Engineer: The target is a bacterial DUF6922 domain-containing protein: MEQSDNMVSNFIEKFSPHLFWDTDRSKLDWTKHRSYIVERVLEYGLFSDWQLLRSRLSVTEIAKLAKQFRQLDTKTLAFISAISNTPKEEFRCYNTKQSNQPHWNF

The starting nanobody, numbered sequentially, is: QVQLVESGGGLVQPGGSLRLSCAASRSLSDFNVMGWYRQAPGKERESVASHLRGGGTYYADSVKGRFTISRDNAKNTVYLQMNSLKPEDTAVYYCTTNEMFAEDISWGQGTQVTVSS

Here is the predicted structure of the unmutated complex.
Amino acid sequence: MEQSDNMVSNFIEKFSPHLFWDTDRSKLDWTKHRSYIVERVLEYGLFSDWQLLRSRLSVTEIAKLAKQFRQLDTKTLAFISAISNTPKEEFRCYNTKQSNQPHWNF
Amino acid sequence: QVQLVESGGGLVQPGGSLRLSCAASRSLSDFNVMGWYRQAPGKERESVASHLRGGGTYYADSVKGRFTISRDNAKNTVYLQMNSLKPEDTAVYYCTTNEMFAEDISWGQGTQVTVSS
Repeated sequence: MEQSDNMVSNFIEKFSPHLFWDTDRSKLDWTKHRSYIVERVLEYGLFSDWQLLRSRLSVTEIAKLAKQFRQLDTKTLAFISAISNTPKEEFRCYNTKQSNQPHWNF
Repeated sequence: QVQLVESGGGLVQPGGSLRLSCAASRSLSDFNVMGWYRQAPGKERESVASHLRGGGTYYADSVKGRFTISRDNAKNTVYLQMNSLKPEDTAVYYCTTNEMFAEDISWGQGTQVTVSS
């Protein structure tokens, strides 16, 4: 049985339910799905969700995970870059946006 | 700072429908989450439905399949279509918005929905 992959921790139940609209939150695991949860809090979290995330992870640890995300909203990138004192160029989503953006001379 | 003005509440018989509206004083693009909470007499407030930036929607289990959240960006308005209403849906419904990383969510004054014979 996939018992370890299907357990829901009490910690995850404290997050706003709207963060996980597209999945069964009872199957989320803090260790296995940490990056997914971090991304959802950064993009859609209430302040209480951010406080809860910060109770387990430092800003540095959050930024380390966020560097690997393929996409982040521009405001979200600006926020995590600023509070972690990490240049935007170190984030994967910044480089992906630069390479995929059309350029026009109008 | 945003002002939220709800409308569309009222008295309806079981099985009926209502459409709630929430007009915001700012562009809806300013908010990463918008939605509806409700508070029934003697109960805690609960999230009913949320519309996330990017198009995702969340519904509480008690309303899935009966309620639909939507938005009209041109009118800065969020809607809650409530179908197949039950007496258990009786509550004050509050429109809410969340601006990314703000300390507090914003609340409307609420609109009463009463489902009774």

Analyst: All structures and binding effects here are computed, not measured.

Engineer: The first trial gives the binder isoleucine in place of Val33, phenylalanine in place of Met100 and leucine in place of Phe101. What happens?

Analyst: Predicted affinity is far lower. Originally, Val33 in CDR1 meets target His18 and Tyr44, while in CDR3, Met100 meets target Lys75 and Thr76, and Phe101 target Leu42 and Phe79. The variant has no reliable pose to compare.

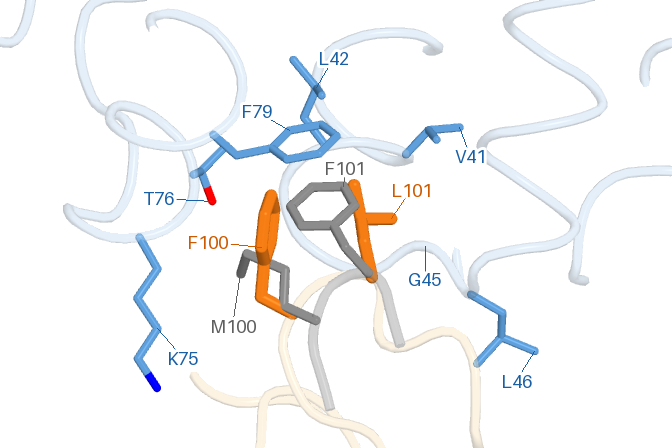
Leucine in place of Phe101 and phenylalanine in place of Met100, old side chains gray and new orange, with target residues including Leu42 and Lys75 blue. These views use one predicted model apiece and draw its polar contacts as dashes; some don't hold up in repeat predictions, and the text doesn't count them.

Engineer: What about methionine in place of Leu52 and proline in place of Ala102?

Analyst: Computed binding goes down. In CDR2, methionine keeps leucine's contacts with target His18, Trp21 and Tyr44, but proline finds no steady partner. The pose shifts, bringing binder Arg26 near target Lys75, a possible repulsion.

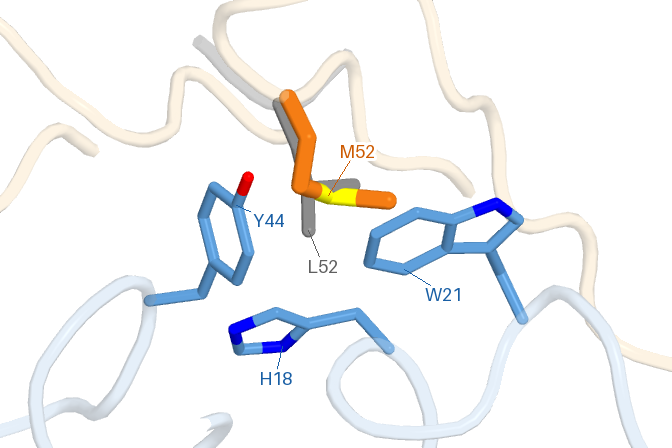
Methionine in place of Leu52, beside target His18, Trp21 and Tyr44.

Engineer: And phenylalanine in place of both Met100 and Ala102?

Analyst: This is a better predicted binder and becomes the parent sequence. Alanine only grazed target Phe47, whereas Phe102 rests against target Lys75 and Phe79. Position 100 trades target Thr76 for Asp73. The added packing may outweigh binder Arg53's lost salt bridge to that aspartate.

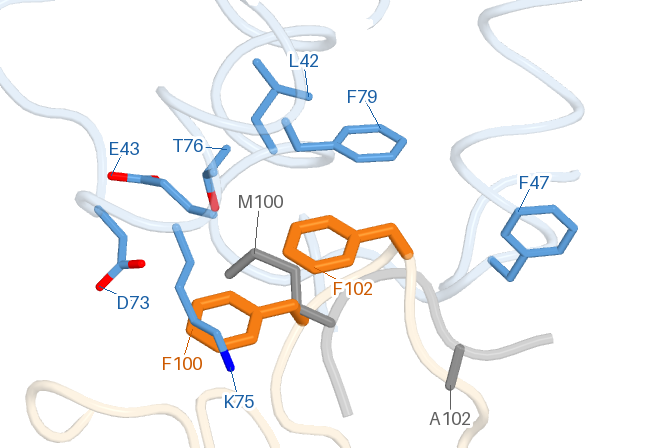
Phenylalanine in place of Met100 and Ala102, near target Asp73, Lys75 and Phe79.

Engineer: Leucine in place of Val33, threonine in place of Ser50 and leucine in place of Glu99?

Analyst: A predicted loss. Positions 33 and 50 still touch target His18, and Leu99 has no lasting contact. Binder Asn98 loses target Gly45 and Leu46, which may contribute.

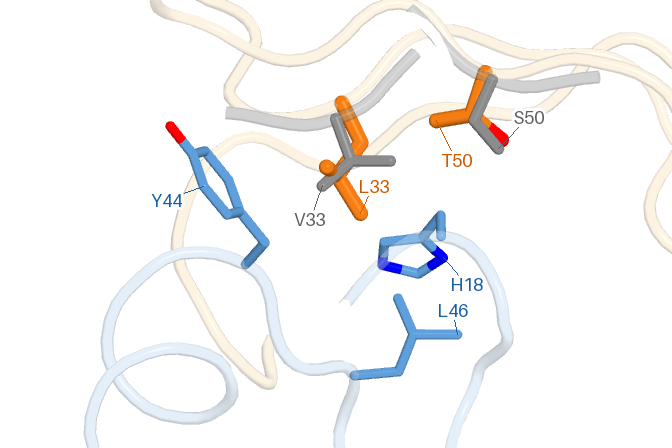
Leucine in place of Val33 and threonine in place of Ser50, near target His18 and Tyr44.

Engineer: Glutamate in place of Arg53, with arginine in place of Tyr58?

Analyst: Computed binding falls sharply, leaving no dependable pose. In the parent sequence, Arg53's backbone hydrogen-bonds to target Tyr44, and Tyr58 covers target Pro17 and His18, which may prefer a ring to a charge.

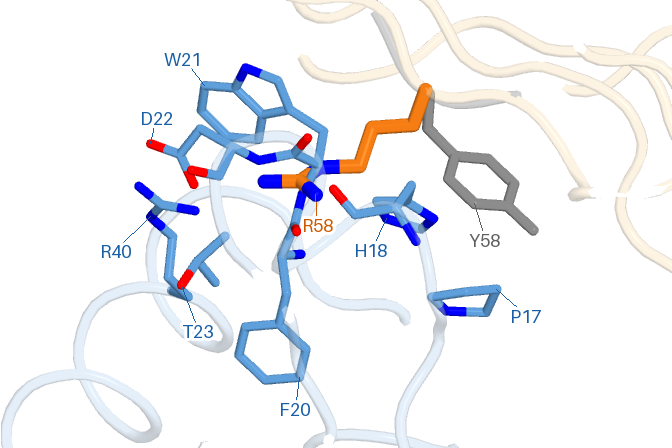
Arginine in place of Tyr58, overlaid on the earlier pose near target Pro17 and His18.

Engineer: Tyrosine in place of Asn32, isoleucine in place of Val33 and alanine in place of Phe102?

Analyst: A much poorer predicted binder. Tyr32 reaches target Asp73 but gives up asparagine's hydrogen bond to the target's Glu43 backbone. Ala102 leaves target Lys75 and Phe79 for Gly45 and Trp50. Either exchange could be costly, while Ile33 keeps valine's partners.

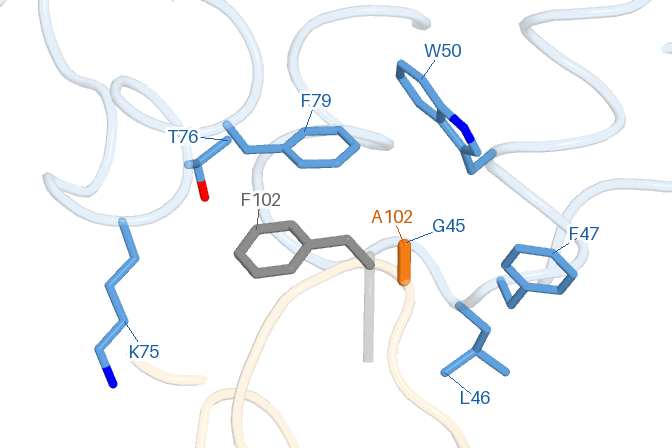
Alanine in place of Phe102, near target Trp50, Lys75 and Phe79.

Engineer: What if tyrosine in place of Asn32 accompanies phenylalanine in place of Leu52?

Analyst: Predicted affinity is much lower. No trustworthy pose emerges, so crowding around target Glu43 and Tyr44 by the larger rings is only a guess.

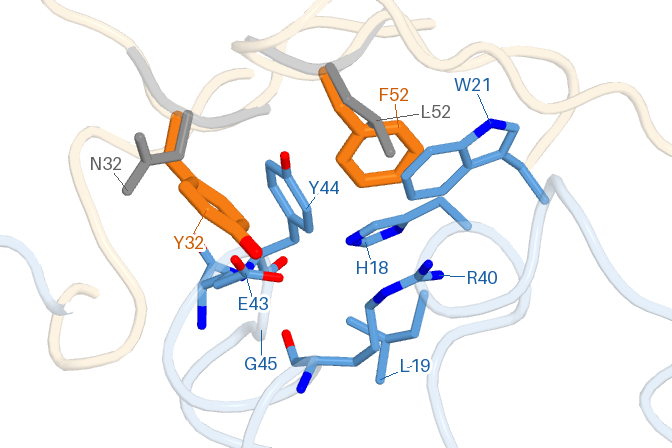
Tyrosine in place of Asn32 and phenylalanine in place of Leu52, overlaid on the earlier pose near target Trp21, Glu43 and Tyr44.

Engineer: Aspartate in place of Asn32, leucine in place of Asn98 and threonine in place of Phe101?

Analyst: A large predicted loss, without a credible pose. Both asparagines hydrogen-bonded to the target backbone, and their replacements lack side-chain donors. Threonine is also probably too small to cover target Leu42, Trp50 and Phe79.

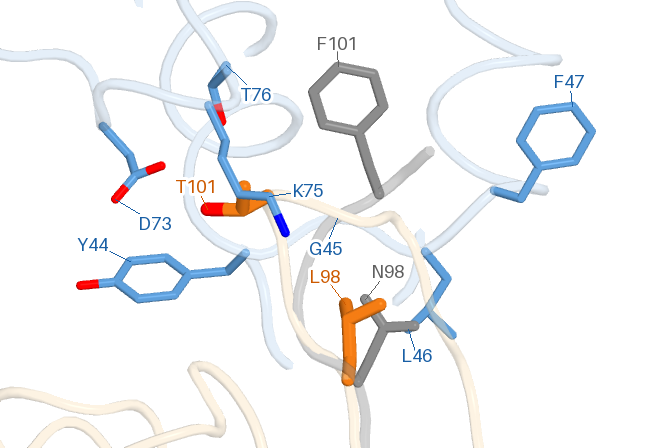
Threonine in place of Phe101 and leucine in place of Asn98, overlaid on the earlier pose near target Gly45 and Leu46.

Engineer: Alanine in place of Leu52, methionine in place of Phe100 and tryptophan in place of Phe101?

Analyst: Together they are predicted to be very harmful. Alanine keeps target Tyr44 but loses His18 and Trp21, plausibly leaving a gap. Trp101 still reaches the hydrophobic patch, and Met100 resumes its original contacts.

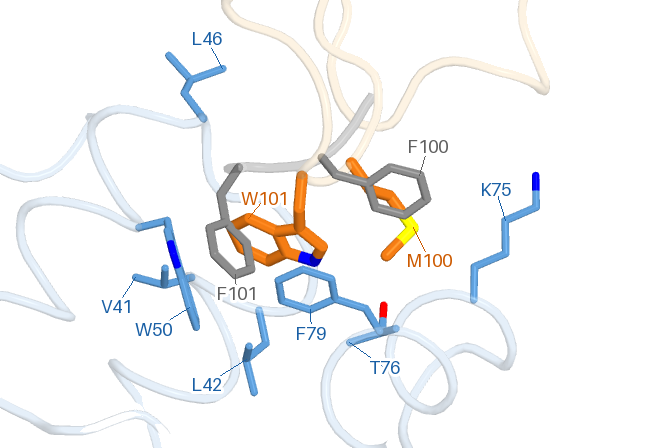
Tryptophan in place of Phe101 and methionine in place of Phe100, near target Trp50 and Lys75, with the old binder overlaid on the new pose.

Engineer: Lysine in place of Glu99, serine in place of Phe100 and arginine in place of Phe102?

Analyst: Computed binding goes up, making this the parent sequence. Arginine's long chain preserves the packing against target Lys75 and Phe79, and it adds a hydrogen bond to target Thr76. Lys99 and Ser100 hardly engage, suggesting that the ring at 100 is dispensable, though no mutation can be credited alone.

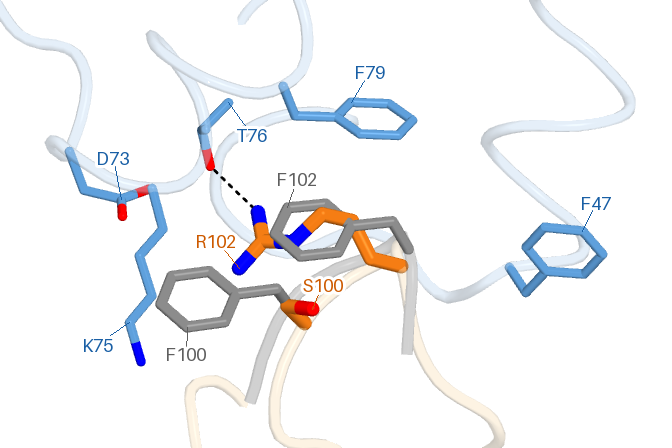
Arginine in place of Phe102 and serine in place of Phe100, near target Lys75, Thr76 and Phe79.

Engineer: How about arginine in place of Gly56 and leucine in place of Phe101?

Analyst: Predicted affinity is lower. Arg56 gains packing against target Trp21, but Leu101 loses target Thr76 and the backbone hydrogen bond with Gly45. Leucine may fill this patch less well than a flat ring.

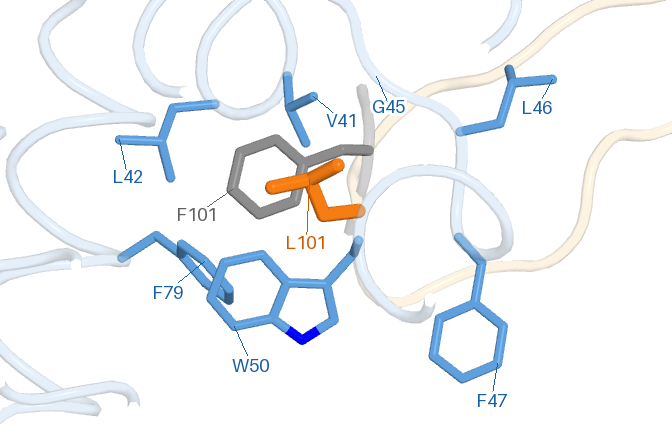
Leucine in place of Phe101, near target Leu42, Trp50 and Phe79.

Engineer: Phenylalanine in place of Leu52 and leucine in place of Tyr58?

Analyst: Computed binding drops steeply, and the pose is uncertain. Both original residues lie against target His18, so shape may matter there beyond hydrophobicity.

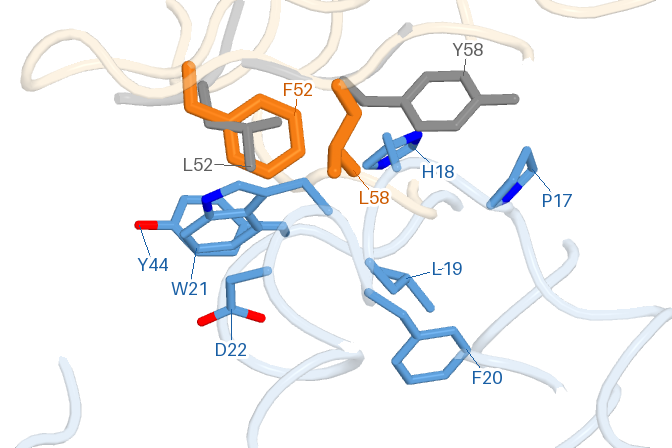
Phenylalanine in place of Leu52 and leucine in place of Tyr58, overlaid on the earlier pose near target Pro17, His18 and Trp21.

Engineer: Valine in place of Leu52, leucine in place of Gly56 and lysine in place of Ser100?

Analyst: This is a far poorer predicted binder. Valine may fall short of the target rings that Leu52 touches, but without a reliable pose the cause stays open.

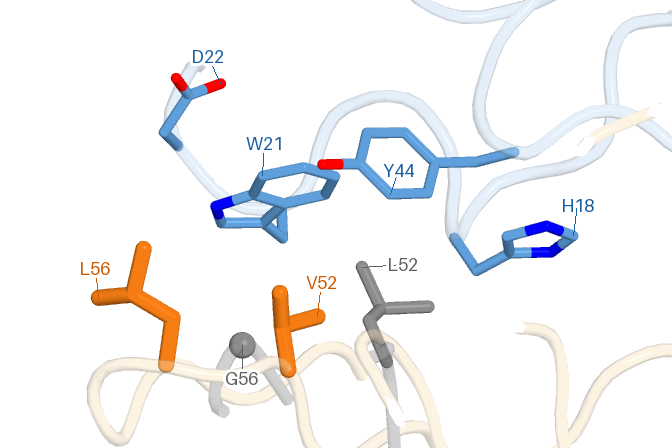
Valine in place of Leu52 and leucine in place of Gly56, near target His18, Trp21 and Tyr44.

Engineer: Proline in place of Tyr58 and tyrosine in place of Glu103?

Analyst: The pair is predicted to be harmful. Proline keeps target His18 and swaps Pro17 for Trp21, perhaps straining the binder's backbone. Position 103 still only brushes target Phe47.

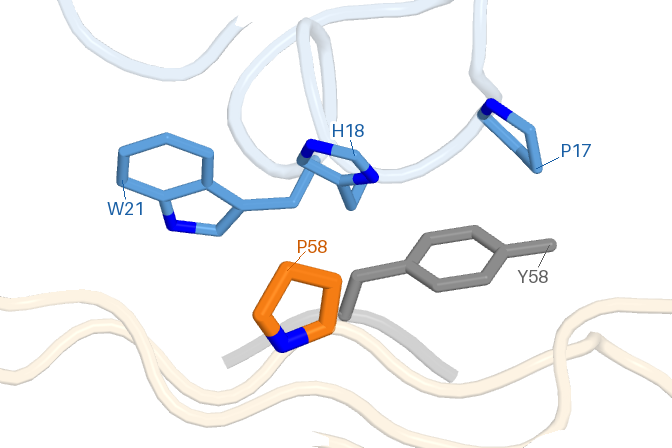
Proline in place of Tyr58, near target Pro17, His18 and Trp21.

Engineer: Valine in place of Arg53 and tyrosine in place of Phe101?

Analyst: Computed binding goes down. Tyrosine retains phenylalanine's contacts and hydrogen-bonds to target Thr76, while Val53 touches target Tyr44 without the earlier backbone hydrogen bond. That loss, or burying a hydroxyl, may be responsible.

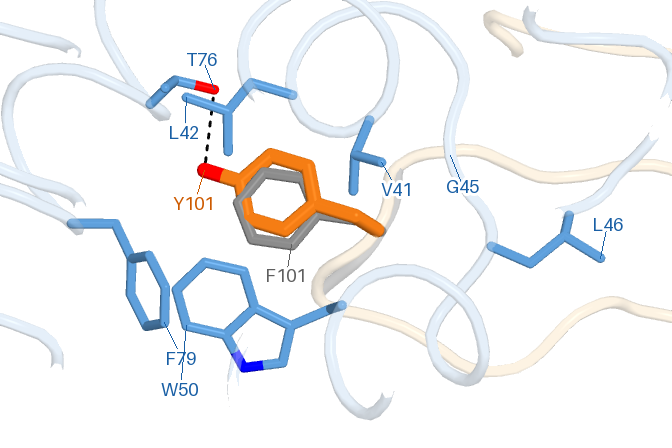
Tyrosine in place of Phe101, near target Trp50, Thr76 and Phe79.

Engineer: Valine in place of Gly56 and tryptophan in place of Phe101?

Analyst: A predicted loss, which the contacts don't explain. Valine settles against target Trp21, and tryptophan keeps the old partners while adding target Ile80 and further hydrogen bonds.

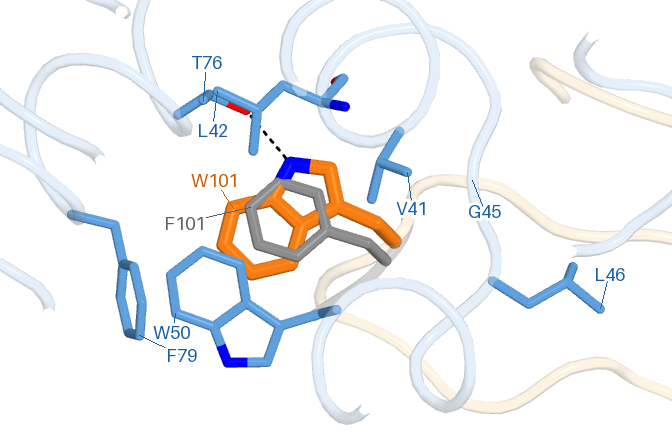
Tryptophan in place of Phe101, near target Leu42, Trp50 and Phe79.

Engineer: Arginine in place of both Thr57 and Glu103, with leucine in place of Phe101?

Analyst: Predicted affinity is far lower. The arginines remain peripheral, and Leu101 again loses target Thr76 and the Gly45 hydrogen bond. Binder Lys99 now approaches target Lys75, so repulsion may add to the cost.

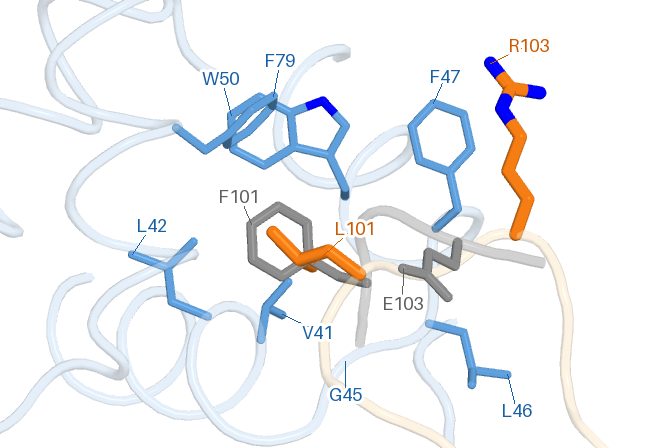
Leucine in place of Phe101 and arginine in place of Glu103, near target Phe47, Trp50 and Phe79.

Engineer: Isoleucine in place of Leu52, aspartate in place of Gly56 and asparagine in place of Arg102?

Analyst: This trial brings a large predicted loss. Ile52 loses target His18, and the shorter Asn102 loses target Lys75 and Thr76. Backbone hydrogen bonds from binder Arg53 and Phe101 also disappear, and Asp56's new bond to target Trp21 apparently cannot compensate.

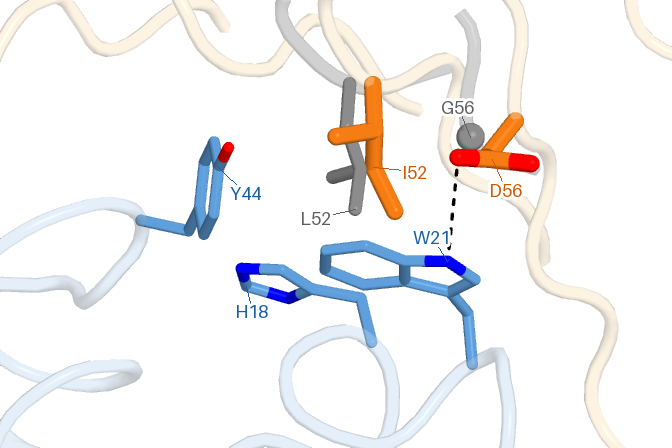
Isoleucine in place of Leu52 and aspartate in place of Gly56, near target His18, Trp21 and Tyr44.

Engineer: Which design comes out best?

Analyst: The best predicted binder carries lysine in place of Glu99, serine in place of Met100 and arginine in place of Ala102: QVQLVESGGGLVQPGGSLRLSCAASRSLSDFNVMGWYRQAPGKERESVASHLRGGGTYYADSVKGRFTISRDNAKNTVYLQMNSLKPEDTAVYYCTTNKSFREDISWGQGTQVTVSS

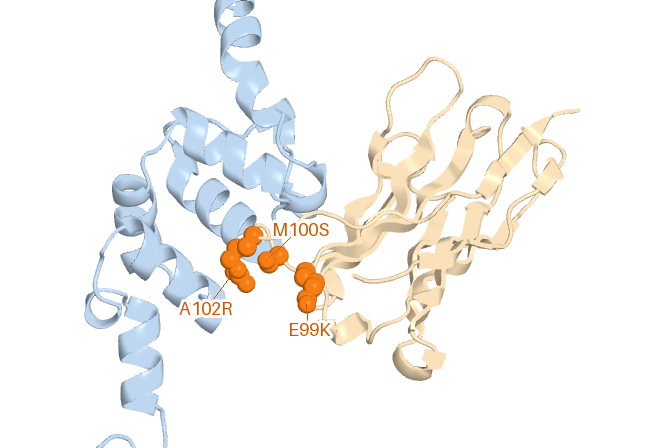
The final complex, with the target pale blue, the binder pale orange and side chains differing from the start as orange spheres.

Engineer: What does this target want from a binder?

Analyst: The predictions favor phenylalanine at binder position 101, against target Leu42, Trp50 and Phe79, and leucine at 52, against target His18, Trp21 and Tyr44. At 102 they favor a long side chain spanning target Lys75 and Phe79, ideally hydrogen-bonding to Thr76. Binder Val33 and Tyr58 add packing around target His18, while binder Asn32 and the Arg53 backbone supply hydrogen bonds.

They argue against resizing 52 or 101, removing the ring at 58, replacing Asn32, or bringing further positive charge near target Lys75 without compensating contacts. Because the mutations always come in groups, each preference remains an inference.